# Fitting an antibody to the ATP synthase epsilon chain

This site on the ATP synthase epsilon chain from Leptotrichiaceae mixes greasy side chains with polar groups across strands and loops. A binder must cover the former without stranding the latter away from water and hydrogen-bond partners. All structures here were modelled, and every binding effect is a prediction, not a measurement.

Target: MAKSFNIEAITPSGVTFSTTAEFLKLRTVNGDIGIMADHMPLVTELSYGEMIVKQEKGEEVRYYIDGGFMEVNKERVLILGDEIIESSQIDIERAQREKEVEESKLSKLKEEEDIARANKKIQENLMKIKIGSR

Starting antibody Fv: VH: EVQLVESGGGLVQPGRSLRLSCTTSGFTFSKYVMSWFRQAPGKGLEWVGFINLKKFGGTAEYAAFVKGRFTISRDDSRSIAYLQMTSLKPEDTAVYYCSREINGQFLADYWGQGTLVTVSS VL: DILMTQTPLSLSVTPGQPASISCKSSQSFPEEVGGFNLYWYLQKPGQSPQLLIYEVSKRFSGVPERFSGSGSGTDFTLKIRRVEAEDVGVYYCMQAIFFPPTFGQGTKVEIK

Binder residues carry H: for heavy chain or L: for light chain, numbered sequentially along each; unprefixed residues are the target's. Each design was made from, and compared with, the best so far, called the template.

## CDR-H3 and the light-chain loops

The replacement H:Q105->N sent predicted affinity sharply down. The glutamine had hydrogen-bonded to the backbone of N30. Asparagine is one carbon shorter and may not have reached, but the model settled on no reliable pose to show this.

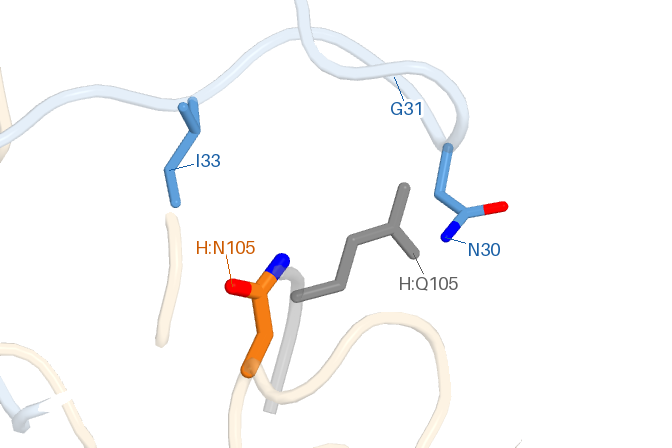
H:Q105->N overlaid on the template's pose near N30, G31 and I33, with the old side chain gray, the new one orange and target residues blue. Only one of the repeated predictions is pictured each time, with dashes for its possible hydrogen bonds; the text goes by what most predictions agree on, which may be fewer bonds.

Together, H:G104->S, L:F36->V and L:P101->K were a predicted gain for binding. Where glycine had only grazed I33 and T44, serine hydrogen-bonded to T28 and lay against it and L42. Valine gave up the ring's contacts with D32 and I33, while lysine, like proline, touched M40. H:N103 and H:Q105 lost hydrogen bonds to N30, and H:N103 also to T44. No single replacement could be credited, and all three entered the template.

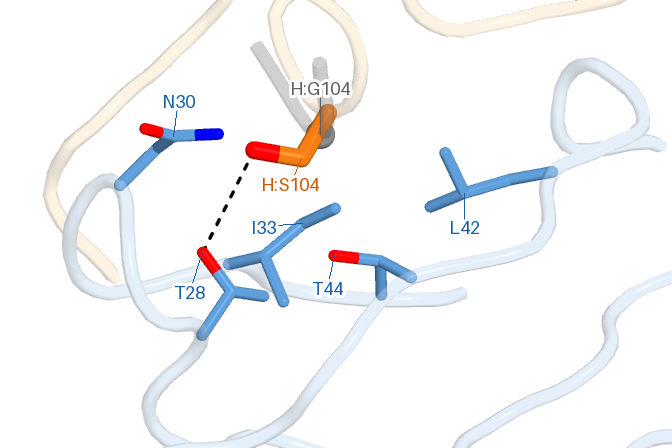
H:G104->S among T28, N30, I33, L42 and T44.

For the binder carrying L:P30->L, L:V36->F and L:I97->L, modelled association was favored over the template. Leucine at L:30 added F23 to proline's M36 contact, and the restored ring at L:36 covered K25, D32 and I33. L:L97 kept the backbone hydrogen bond with M40 and newly rested on M36 and H39. Broader nonpolar coverage plausibly outweighed L:E32 approaching the like-charged E60. This design became the template.

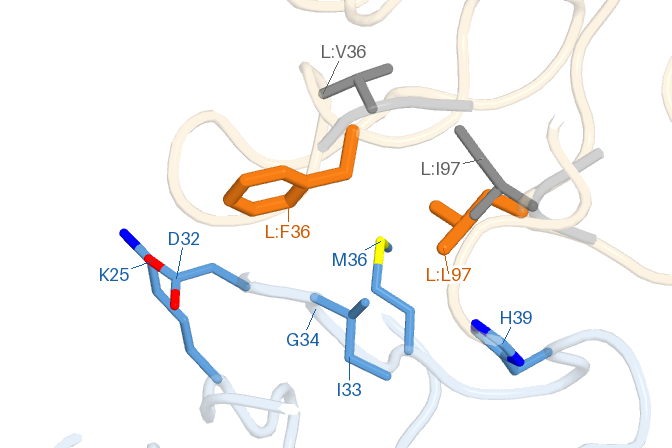
L:I97->L and L:V36->F with K25, D32, I33, G34, M36 and H39.

The L:F98->Y variant was predicted to bind less strongly than the template. Tyrosine kept M36 and added D38, but H:W47 left M40 and L:F36 left K25 and D32. Accommodating the hydroxyl may have disturbed packing elsewhere.

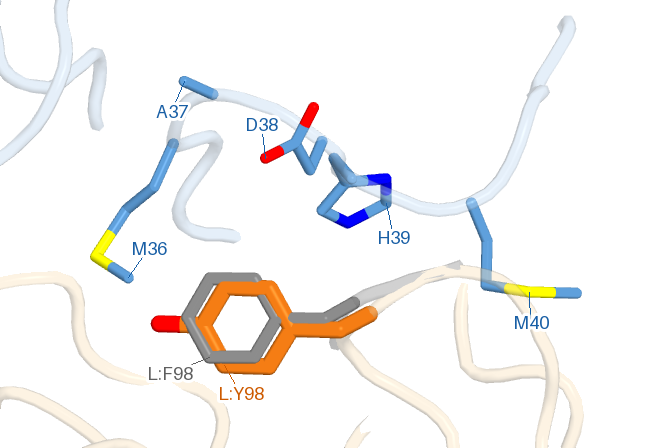
L:F98->Y beside the loop from M36 to M40.

## CDR-H2 and the CDR3 loops

Calculations indicated that H:F56->R strongly disfavored complex formation. Phenylalanine had spanned V43, T44, E45 and F69 in the target's strands; arginine touched only V43. Despite its charge, it formed no salt bridge with E45, and the one from H:K55 disappeared. This patch appeared to suit a flat ring better than a flexible cation.

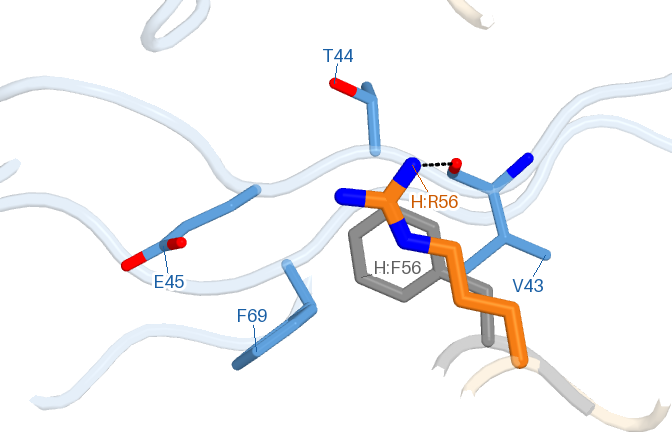
H:F56->R facing V43, T44, E45 and F69.

Combining H:F56->V, L:F98->N and L:F99->H produced far looser predicted binding. The original rings had covered the V43 patch, M36, and M40 with P41, respectively. Smaller or more polar side chains probably sacrificed much of that burial, although no dependable pose emerged and their effects could not be separated.

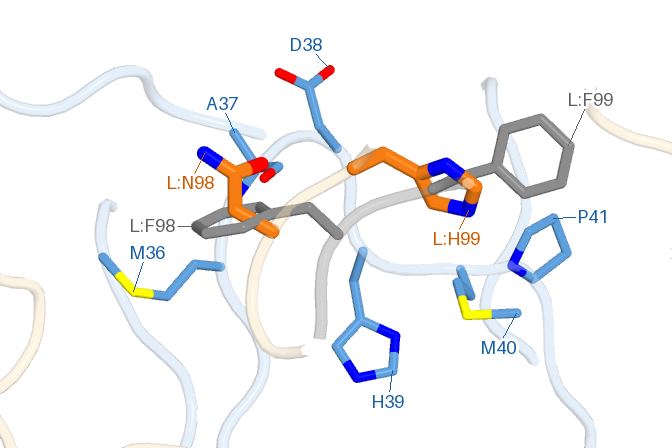
L:F99->H and L:F98->N along the loop from M36 to P41.

With H:N103->Y, computed affinity went down. Tyrosine preserved the hydrogen bond to the V43 backbone and added packing on V43 and T44. However, H:F56 lost T44 and F69, and the H:K55 salt bridge broke, suggesting that the new ring competed with CDR-H2 for space.

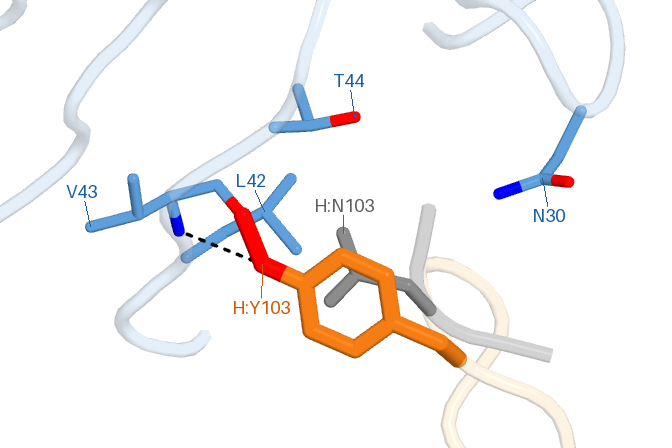
H:N103->Y near N30, L42, V43 and T44.

H:N52->S came out as a gain for predicted binding and joined the template. Asparagine had only brushed V43, and serine made no lasting target contact, so the contacts did not explain the improvement.

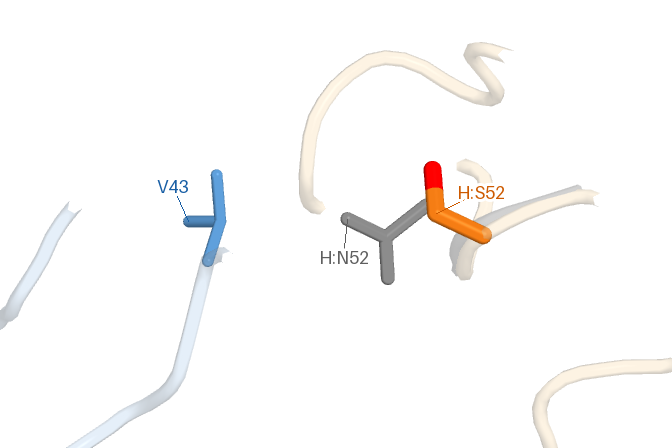
H:N52->S near V43.

For the binder carrying H:S104->G, modelled association was about on par with the template. Glycine lost the T28 hydrogen bond and merely skimmed I33 and L42; H:F106 gained H39, while L:F36 lost D32 and I33. The serine stayed, but its bond apparently added little net benefit, perhaps because a hydroxyl must give up water to form one.

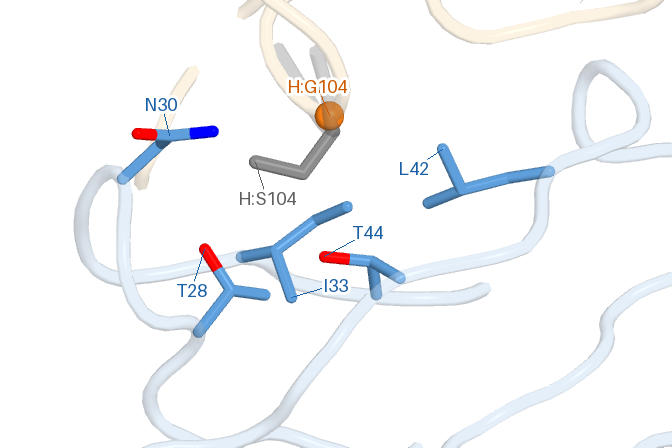
H:S104->G with T28, N30, I33, L42 and T44.

The L:K101->P variant was expected to bind much less strongly than the template. Both residues touched M40, but with proline, H:W47 lost M40 and L:F36 lost K25. Lysine may have supported the surrounding packing indirectly. Of the replacements that had arrived together, this reversal pointed to L:K101 as more important than H:S104, at least in this template.

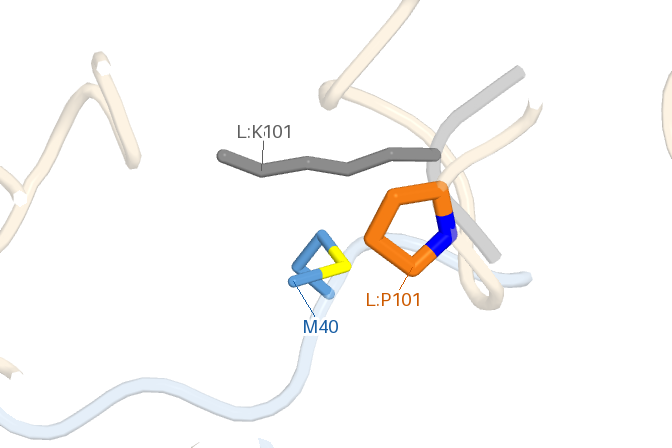
L:K101->P beside M40.

## The aromatic and leucine contacts across both chains

In the calculations, H:F56->Y, L:L30->K and L:F99->P together disfavored complex formation. Tyrosine retained phenylalanine's contacts and added a hydrogen bond to the E45 backbone. Lysine abandoned F23 and M36, scarcely reaching A2. Proline still touched M40 and P41 but, having no backbone NH, lost the hydrogen bond with D38. These losses could have masked a harmless or useful tyrosine.

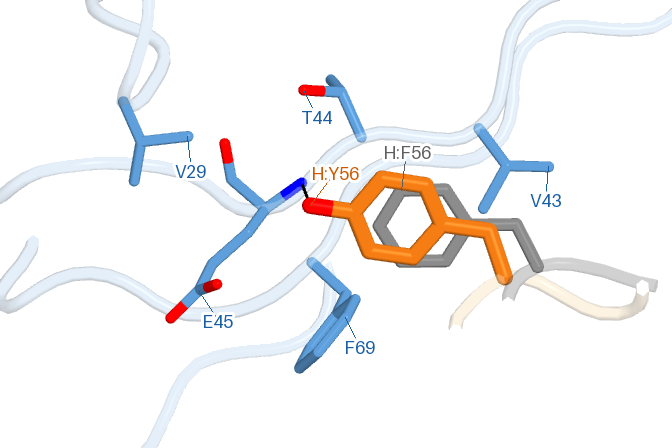
H:F56->Y with V29, V43, T44, E45 and F69.

H:F106->L, L:L30->R and L:L97->P produced much looser modelled binding than the template. Leucine at H:106 kept M40 but lost L42, and arginine kept M36 but lost F23. Proline retained the M40 backbone bond while shedding M36 and H39. Each position covered less of the target, a likely shared cause.

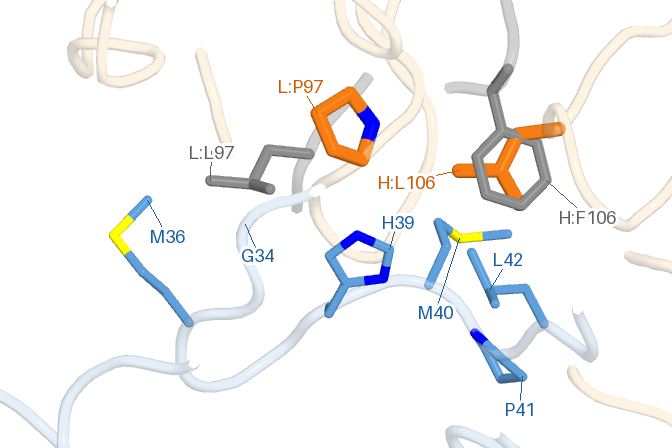
L:L97->P and H:F106->L around G34, M36 and H39 to L42.

With L:L30->V, L:L97->W and L:F99->S, predicted affinity fell steeply. Tryptophan kept leucine's contacts and added packing and a hydrogen bond at G34. Yet valine no longer reached F23, serine kept the D38 backbone bond but lost P41, and L:F36 slipped off K25, D32 and I33. Bulk in one place seemingly could not repay lost coverage elsewhere, and may itself have displaced L:F36.

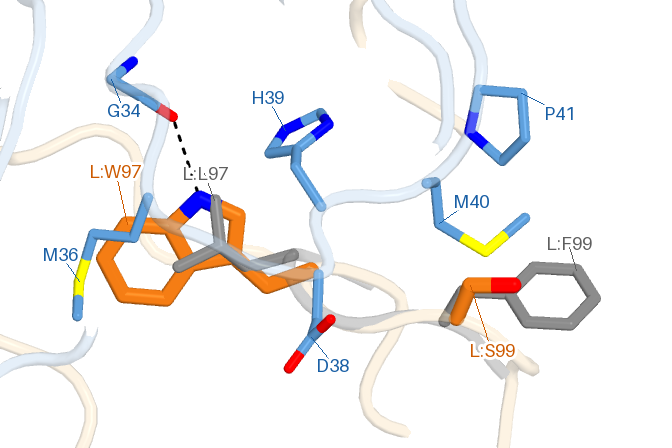
L:L97->W and L:F99->S near G34, M36 and D38 to P41.

H:F50->E, H:F56->I and L:S28->I amounted to a large predicted loss for binding, and the pose shifted. Glutamate left the M40 contact of H:F50 and barely reached P41, while isoleucine at H:56 held only V43. L:28 went from a glancing M36 contact to nothing steady. Placing a charge by methionine and removing the ring from the strands probably both hurt.

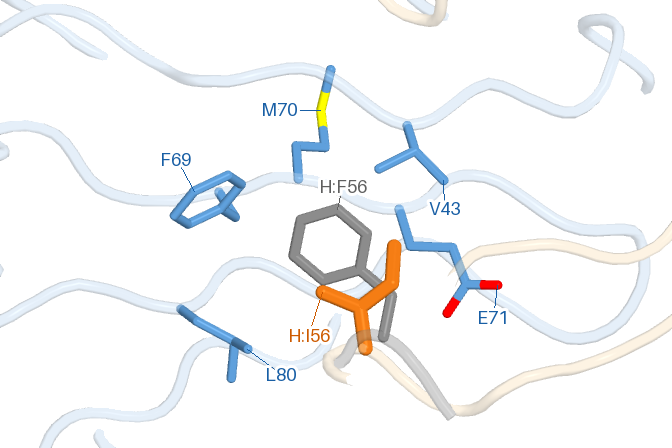
H:F56->I, with the old binder overlaid on the new pose, near V43, F69, M70, E71 and L80.

## What the site asks of a binder

The best design carried H:N52->S, H:G104->S, L:P30->L, L:I97->L and L:P101->K. It was predicted to bind far better than the start, with a confidently modelled interface.

Final design: VH: EVQLVESGGGLVQPGRSLRLSCTTSGFTFSKYVMSWFRQAPGKGLEWVGFISLKKFGGTAEYAAFVKGRFTISRDDSRSIAYLQMTSLKPEDTAVYYCSREINSQFLADYWGQGTLVTVSS VL: DILMTQTPLSLSVTPGQPASISCKSSQSFLEEVGGFNLYWYLQKPGQSPQLLIYEVSKRFSGVPERFSGSGSGTDFTLKIRRVEAEDVGVYYCMQALFFPKTFGQGTKVEIK

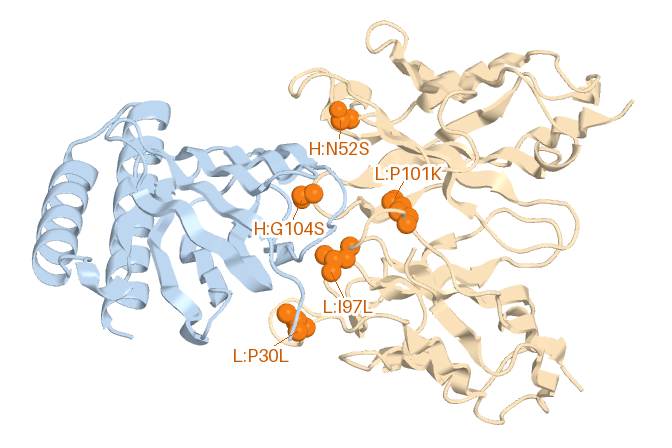
The final complex, target pale blue and binder pale orange, with side chains that differ from the start as orange spheres.

The predictions favor surrounding M40 with H:W47, H:F50, H:F106, L:F99 and L:K101, while L:97 and L:99 make backbone hydrogen bonds to M40 and D38. They favor an aromatic ring at H:56 over V43, T44 and F69, with H:K55 paired to E45. Toward F23, I33 and M36, they support nonpolar side chains: leucine at L:30 and L:97 and phenylalanine at L:36 and L:98, though only L:98 was tested alone.

Among polar positions, the models prefer glutamine at H:105 for the N30 backbone, asparagine over tyrosine at H:103, and serine at H:52; H:104 accepts serine or glycine. They disfavor proline at L:101, charges in place of hydrophobic contacts, and larger residues that gain contacts at their neighbors' expense.